User: The target is a phage protein from Idiomarina, possibly one domain of it: MDLLSAIEDRLGQIQVSGKALFKRIDQAVDASTILDATQVRADGAFVVPIEDGAQSNERTTGRYSQLIRERFGVLIACRSVNDALGSTVNRRLAEMKRAVRSAIAGYEPGEPYESIVFEQGQLFEFRKGGVLWIDEFSVEYIYEGQS

The starting design is a 63-residue minibinder: SYEFLTLEEYRELAREFEEAVKEKGEEEAIKELEEELAKYFPKGSILNRIFTYSIKRQYRRKQ

The predicted pose of the binder on its target:
């Protein structure tokens, strides 16, 4: 199972009081899907690729060994349609962020990946329909060359 | 409704990226794309990186 699908499955396991926290969970790998998620039609979590590439090269001896880091985001859509003071959406967003970070930070998606690391979060606000938030995560593995 | 980046603006950036790749190569085109996206999302931000990657991925699939 690839990384983004593993994260998507992990997000689908998040429950609060025995109920799934997010109504919609999906991968958002192109702009139309990302921009559609920003409409905040439901409480949702969307796995978004950010970067896939090599870290600092450690090839100084002749044996090829490279630390590879992959970065992805979890875009959290927190719907709010009847919250005049904003207190409910703030509380619910905080709960969603905590749940996502608890589920994903330290999770081991399987070979070749090590444990996932939380990097940072950033507000991605819309005025209509709710609040959007993005958490960034990374995961590493060591690639060793042949021959 | 209010949006940071419209789909039409995204499509224009994607077209400009394709032209830039043909003219000056992918490496330079990526640098230009990141600067154009900086008008919407700060350079280095999660969102700038997301849309930069999305446009690169779309281009590579079309080739």
């Amino acid at each position: 199972m690839d990384l983004l699908s593993a994260i998507e499955d992990r997000l689908g396991q998040i429950q609060v009081s025995g109920k799934a926290l997010f109504k919609r969970i999906d991968q958002a790998v192109d702009a139309s899907t990302i921009l559609d998620a920003t409409q905040v039609r439901a409480d949702g979590a969307f796995v978004v690729p950010i970067e896939d590439g090599a870290q600092s090269n450690e090839r100084t001896t002749g044996r090829y060994s490279q630390l590879i880091r992959e970065r992805f985001g979890v875009l959290i859509a927190c719907r709010s349609v009847n919250d005049a003071l904003g207190s409910t959406v703030n509380r619910r967003l905080a709960e969603m962020k905590r749940a996502v970070r608890s589920a994903i930070a330290g999770y081991e998606p399987g070979e070749p990946y090590e444990s996932i690391v939380f990097e940072q979060g950033q507000l991605f606000e819309f005025r209509k329909g709710g609040v959007l938030w993005i958490d960034e995560f990374s995961v590493e593995y060591i690639y060793e060359g042949q021959s | 409704s209010y949006e940071f980046l419209t789909l039409e603006e995204y499509r224009e950036l994607a077209r400009e990226f394709e032209e830039a790749v043909k003219e000056k190569g992918e490496e330079e085109a990526i640098k230009e794309l990141e600067e154009e996206l900086a008008k919407y999302f700060p350079k280095g931000s999660i969102l700038n990186r997301i849309f930069t990657y999305s446009i690169k991925r779309q281009y590579r699939r079309k080739q």

Where do they meet?

Model: Mainly along the binder's third helix. It lies across target strands bearing hydrophobic Val48, Ile50, Phe124 and Ile134 and polar Gln120, Gln122 and Glu136, beside a target helix carrying Ala31 and Leu35. All structures and binding effects here are computed, not measured.

User: Can L5Y/I46Q be regarded as beneficial for engaging the target?

Model: No, it is predicted to be highly detrimental. In the starting binder, loop residue Leu5 grazes target Leu35, while Ile46, in the third helix, rests against target Gln120, Ile134 and Glu136 and makes a backbone hydrogen bond to Gln122. The candidate has no reliable placement, and neither swap can be singled out. The starting design remains the current lead.

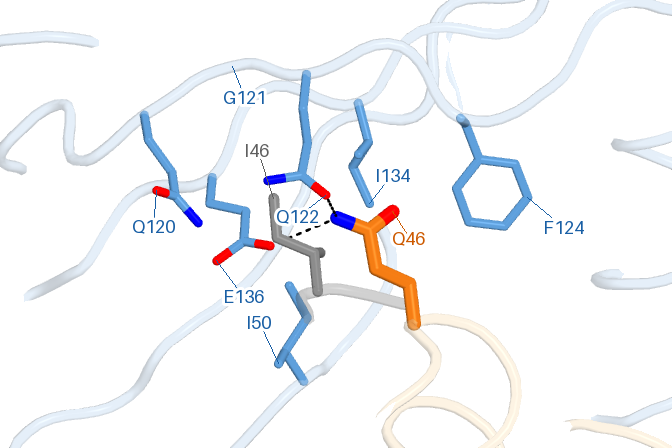
I46Q near target Gln120, Ile134 and Glu136, with the old side chain gray, the new one orange and target residues blue. In every panel, a dashed line is a polar contact in that particular model; the description keeps to bonds found in a majority of the models.

User: How would you classify L7F/S54D: enhancing, neutral or detrimental?

Model: Detrimental to predicted affinity. Phe7, in the binder's first helix, meets target Ser32 and Leu35 more fully than leucine does. However, third-helix Ser54 hydrogen-bonds to the backbone of target Ala31, which Asp54 only skims. That loss may outweigh the gains, which include a salt bridge from binder Arg49 to target Glu51.

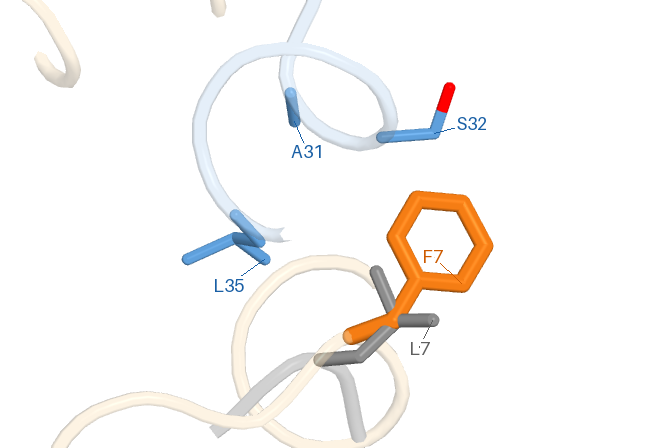
L7F beside target Ala31, Ser32 and Leu35.

User: Is binding diminished in the Y53L candidate?

Model: Yes, predicted binding is diminished. Tyr53, in the binder's third helix, lies against target Pro49 and Ile50, and with leucine no dependable pose emerges. The broad tyrosine ring probably covers this surface better than a branched side chain.

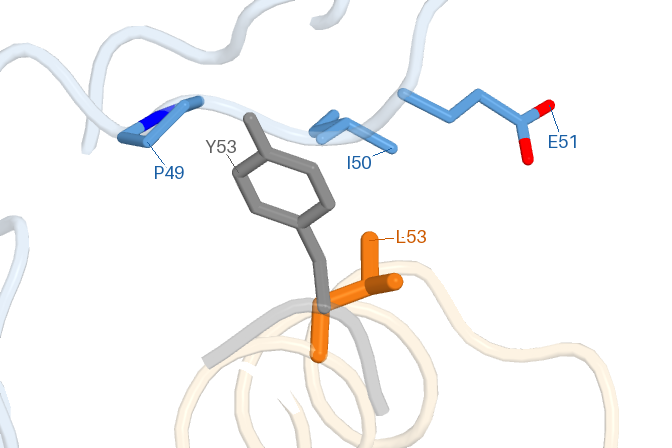
Y53L beside target Pro49, Ile50 and Glu51.

User: Is K43P/I46T worse at binding than the current lead?

Model: No, it is predicted to be better, and becomes the current lead. Where binder Ile46 offers a nonpolar side chain, Thr46 hydrogen-bonds to target Gln120 and Glu136, so a hydroxyl seems to suit this polar edge. Binder Lys56 also gains a salt bridge to target Glu51. Loop position 43 has no lasting target contact either way, but proline could stiffen the loop, so the credit cannot be assigned.

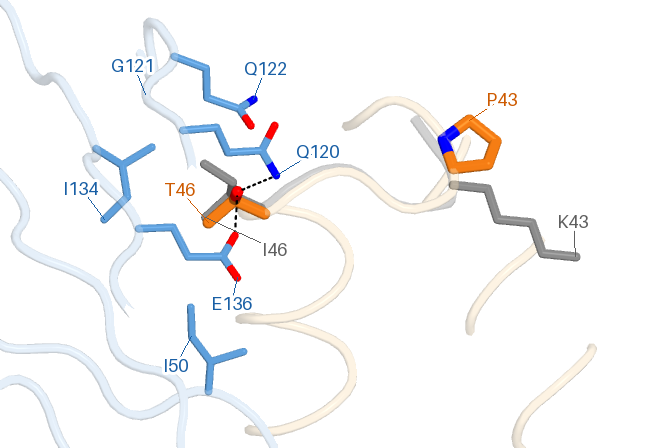
I46T and K43P, with target Gln120, Gln122 and Glu136.

User: Is L47A/R49K deleterious to binding?

Model: Yes, deleterious in the prediction. Both sit in the binder's third helix. Leu47 touches target Gln122, Phe124 and Ile134, whereas alanine reaches only Phe124. Lys49 leans on target Ile50 but lacks arginine's salt bridge to Glu136, despite keeping the charge. Either loss could matter.

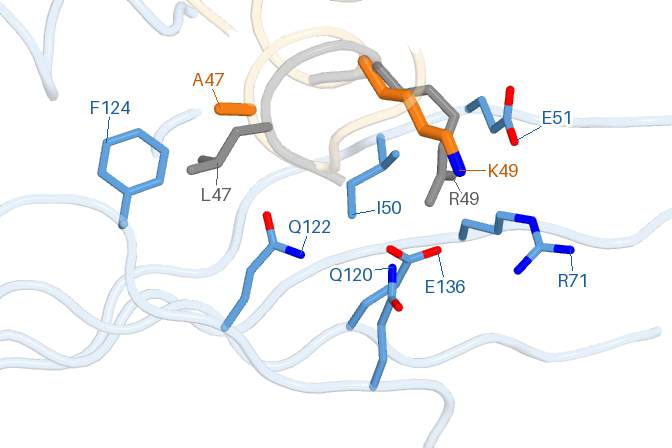
L47A and R49K among target Ile50, Gln122, Phe124 and Glu136.

User: What consequence does R49H have for binding?

Model: Predicted binding becomes much weaker. Binder Arg49 pairs with target Glu136, despite the like charge of target Arg71 nearby, and the histidine candidate cannot be placed with confidence. Being shorter and mostly uncharged, histidine probably cannot sustain that pairing.

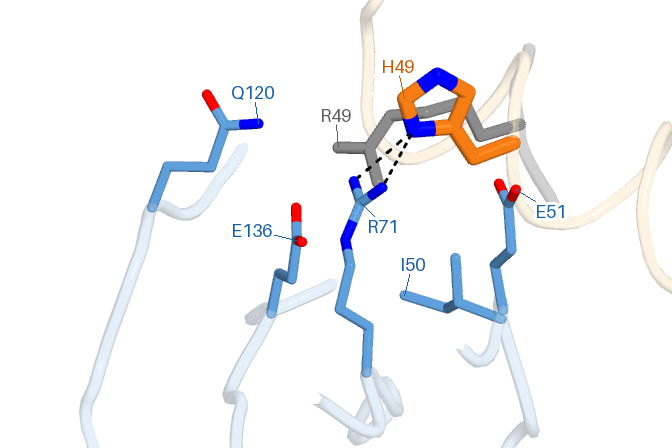
R49H near target Arg71 and Glu136.

User: Can L7R/F41L be considered beneficial?

Model: No, it is computed to be strongly detrimental. In the current lead, Leu7 sits against target Ser32, Leu35 and Asp36, and loop residue Phe41 against target Phe124. The candidate yields no trustworthy complex. Adding charge to one packing contact or removing the ring from the other could be responsible.

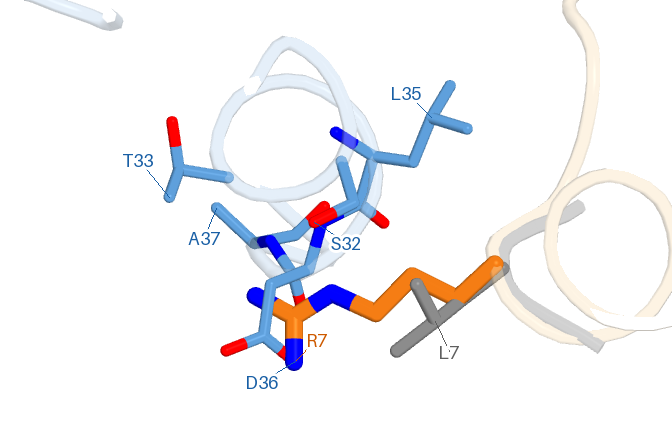
L7R overlaid on the earlier design's pose, near target Ser32, Leu35 and Asp36.

User: Is L7A/T46S enhancing, neutral or detrimental?

Model: Detrimental to modelled affinity. Binder Ala7 keeps target Leu35 but loses Ser32 and Asp36. Binder Ser46 retains the hydrogen bonds to target Gln120 and Glu136, without threonine's packing against Glu136, and the binder's Lys56 salt bridge disappears. Both swaps trim away carbon, so reduced packing is a plausible cause.

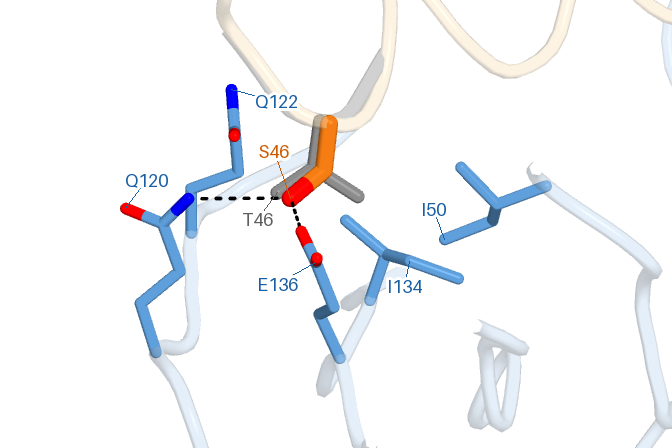
T46S beside target Gln120 and Glu136.

User: Does R15K/I50V diminish binding?

Model: No, predicted binding is enhanced, and this becomes the current lead. First-helix position 15 makes no persistent target contact with either residue. In the third helix, Val50 keeps isoleucine's contacts with target Val48 and Ile50 but gives up Ile134. Binder Thr46 now reaches that residue, and binder Leu47 gains a backbone hydrogen bond to target Gln122. The smaller valine may let the helix settle differently, though neither swap is tested alone.

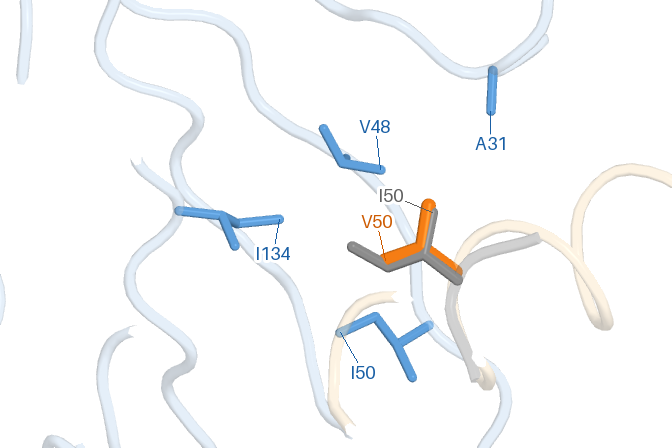
Binder I50V among target Val48, Ile50 and Ile134.

User: Is L47E/Y53S worse than the current lead?

Model: Yes, it is predicted to bind far worse, with no credible pose. Binder Leu47 nestles against target Gln122, Phe124 and Ile134, where glutamate would probably bury a charge. Serine, meanwhile, removes the ring that binder Tyr53 lays over target Pro49, Ile50 and Glu51.

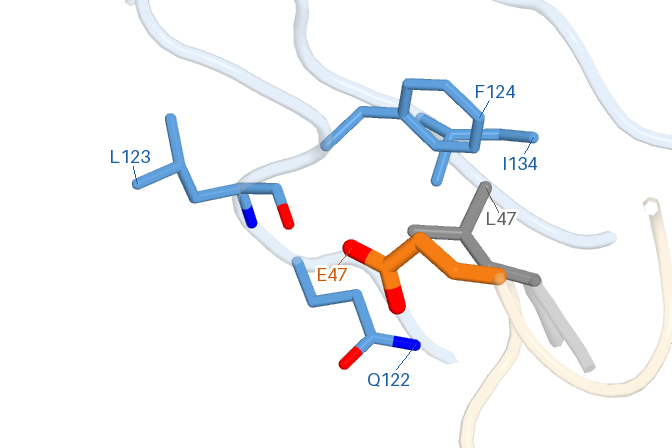
L47E beside target Gln122, Phe124 and Ile134.

User: Is Y10W/Y53S deleterious?

Model: Yes, severely so in the prediction. Tyr10, in the binder's first helix, contacts target Ser32 and Leu35, but the candidate's placement is too uncertain to show what tryptophan does there. Losing the binder's Tyr53 ring could suffice, so this says little about tryptophan itself.

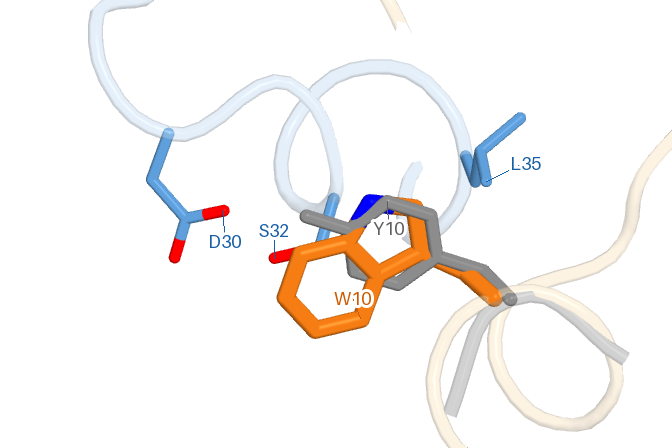
Y10W overlaid on the earlier design's pose, near target Asp30, Ser32 and Leu35.

User: What does Y10R/V50A do to binding?

Model: Modelled binding becomes much weaker, and no convincing complex forms. Arginine replaces the binder's ring against target Ser32 and Leu35 with a flexible, charged chain. Alanine may be too small to fill valine's place against target Val48 and Ile50. Their effects cannot be separated.

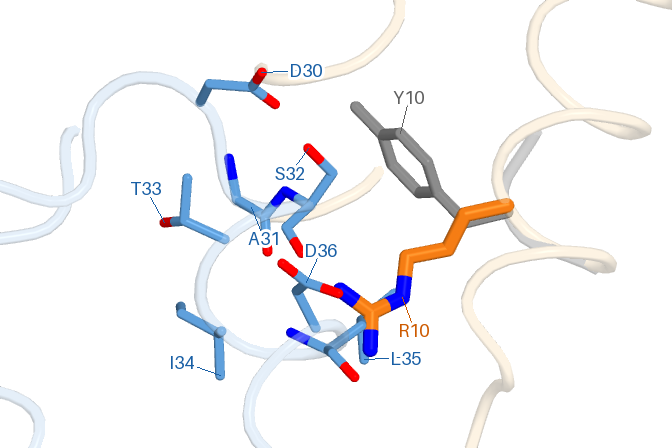
Y10R overlaid on the earlier design's pose, near target Ser32, Leu35 and Asp36.

User: Can Y53R be regarded as beneficial?

Model: No, it is predicted to be very detrimental. Binder Tyr53 covers target Pro49, Ile50 and Glu51. Arginine could in principle pair with that glutamate, yet the candidate finds no reliable pose. Together with Y53L, this suggests that neither charge nor hydrophobicity alone replaces tyrosine's flat ring.

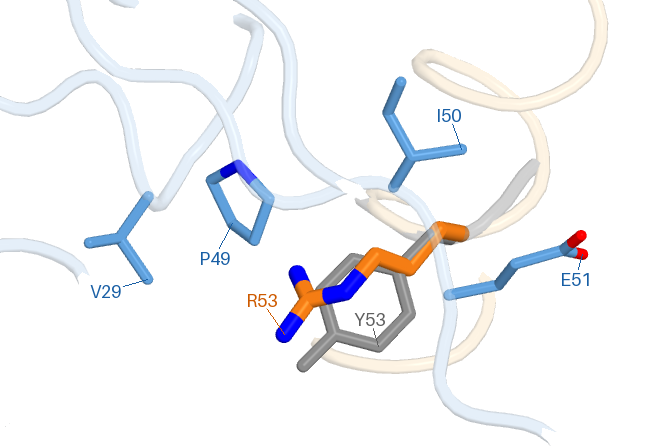
Y53R beside target Pro49, Ile50 and Glu51.

User: How would you classify the effect of R49L/R57Y?

Model: Strongly detrimental to computed affinity, leaving the binding arrangement unresolved. Leucine cannot reproduce the salt bridge from binder Arg49 to target Glu136, a likely cost given the lysine and histidine candidates. Arg57, further along the same helix, only brushes target Val29, but tyrosine there may contribute too.

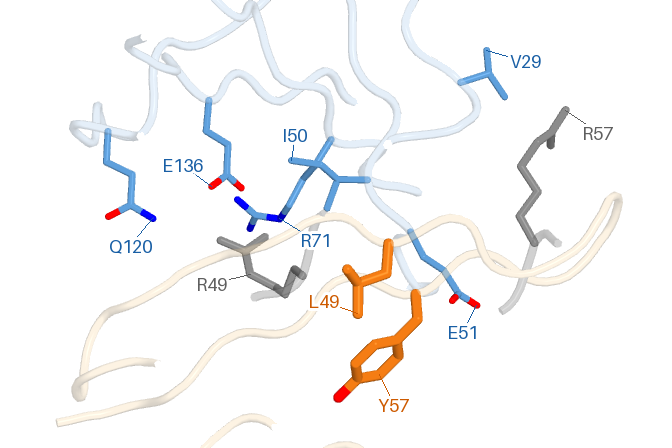
R49L and R57Y overlaid on the earlier design's pose, with target Val29, Arg71 and Glu136.

User: Is binding diminished with F4K?

Model: No, it is predicted to be enhanced, making this the current lead. Phe4, in the binder's opening loop, rests on target Glu125, while Lys4 only grazes Glu125 and Phe126. A positive charge may suit the nearby glutamate, but no salt bridge appears, and the contacts alone do not explain the gain.

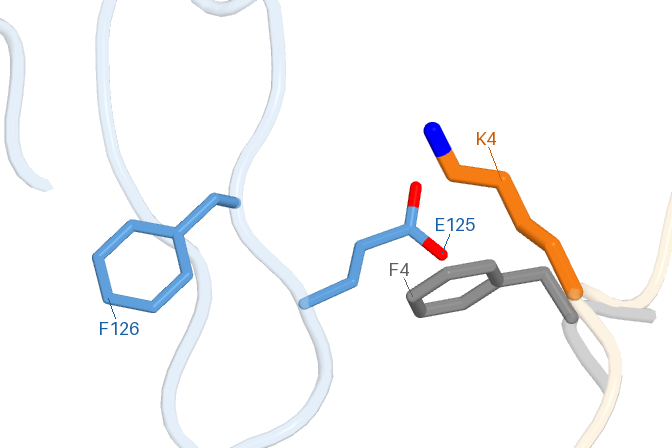
F4K near target Glu125 and Phe126.

User: Is the F51H candidate worse than the current lead?

Model: Yes, its predicted binding is far worse. Phe51, in the binder's third helix, spans target Ala31, Leu35 and Phe124, linking the target's helix and strand. Histidine keeps only Phe124. Binder Phe41 also loses its target contact, and binder Leu47 its backbone hydrogen bond. A smaller, more polar ring seems poorly suited to this hydrophobic patch.

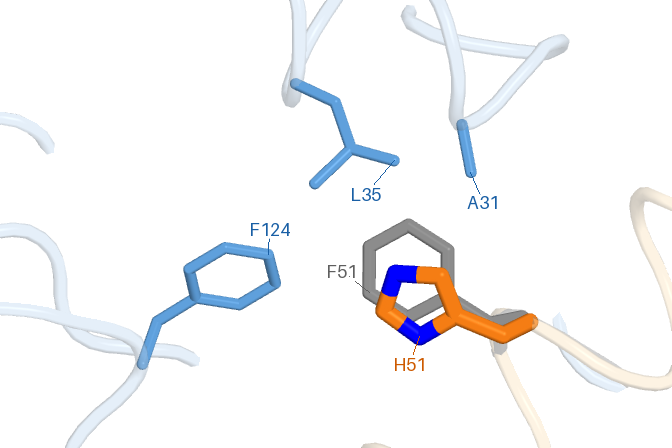
F51H among target Ala31, Leu35 and Phe124.

User: Is L47F/F51L deleterious to binding?

Model: Yes, it is expected to be highly deleterious. Binder Phe47 keeps target Phe124 and reaches Ile34, but loses leucine's contacts with Gln122 and Ile134. Binder Leu51 loses target Phe124 and scarcely reaches Ala31 and Leu35. Since the two side chains simply trade places, shape at each position appears to matter beyond overall hydrophobicity.

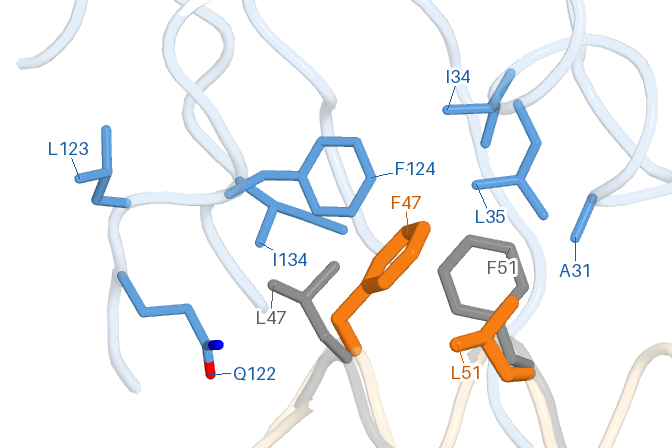
L47F and F51L with target Ala31, Ile34, Leu35, Phe124 and Ile134.

User: What consequence does K4Q/P42V have?

Model: Predicted binding becomes weaker. Binder Gln4 makes fuller contact with target Glu125 than lysine does, but lacks the charge. Binder loop residue Pro42 lightly touches target Gln122, whereas valine has no consistent contact. Lost charge or a looser loop could be the cause; the contacts do not settle it.

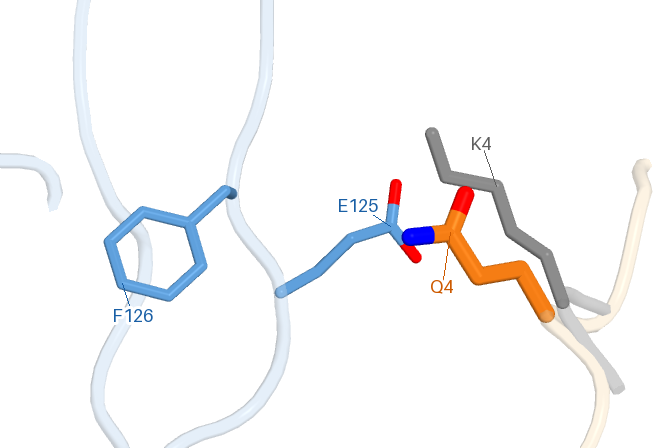
K4Q near target Glu125 and Phe126.

User: Can L5Y/F41M be regarded as beneficial?

Model: No, it is predicted to be strongly detrimental, without a dependable pose. In the binder's loops, Leu5 lies against target Leu35 and Phe41 against target Phe124. Tyrosine may crowd the first contact, and methionine removes the ring from the second. Both positions also change in earlier unfavorable candidates, but never alone.

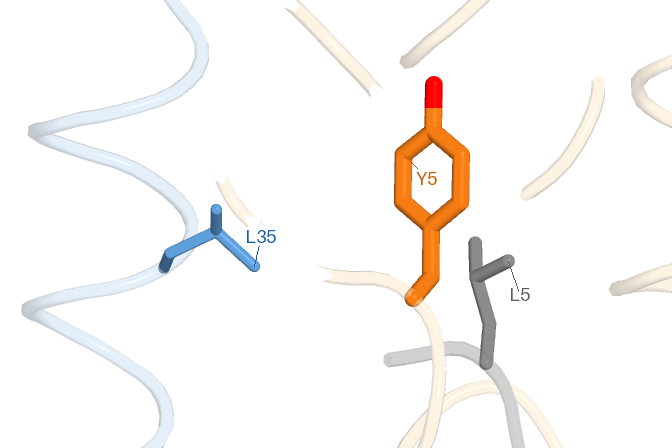
L5Y beside target Leu35.

User: Which design comes out best overall?

Model: The one carrying F4K/R15K/K43P/I46T/I50V, which has a confidently modelled interface and is predicted to bind far better than the start: SYEKLTLEEYRELAKEFEEAVKEKGEEEAIKELEEELAKYFPPGSTLNRVFTYSIKRQYRRKQ

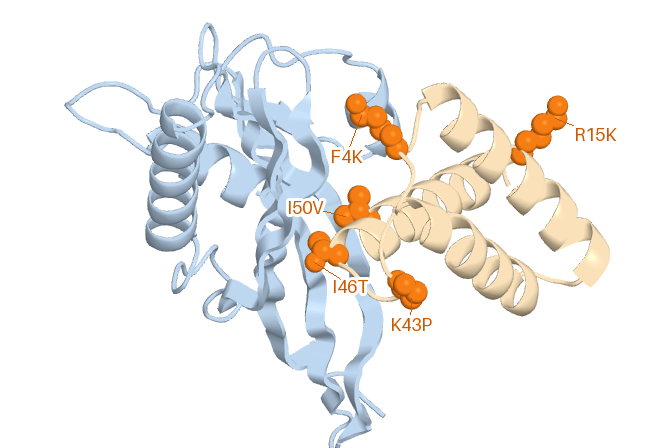
The final complex, with the target pale blue, the binder pale orange and side chains that differ from the start as orange spheres.

User: What does this target want from a binder?

Model: The predictions favor a third helix with closely fitted hydrophobic side chains: Leu47 against target Phe124 and Ile134, Val50 against target Val48 and Ile50, Phe51 across target Ala31, Leu35 and Phe124, and Tyr53 over target Pro49 to Glu51. Around these, they favor specific polar partners: binder Thr46 for target Gln120 and Glu136, binder Arg49 for Glu136, and binder Ser54 for the backbone of target Ala31.

Outside that helix, binder Leu5, Leu7 and Tyr10 gather around target Leu35, binder Phe41 meets target Phe124, and lysine is preferred to phenylalanine at binder position 4.

The clearest things to avoid, from single swaps in the binder, are histidine at 49 or 51 and leucine or arginine at 53. Paired swaps argue less firmly against acidic residues at 47 or 54, alanine at 7, 47 or 50, tyrosine at 5, losing the ring at 41, and exchanging the side chains at 47 and 51.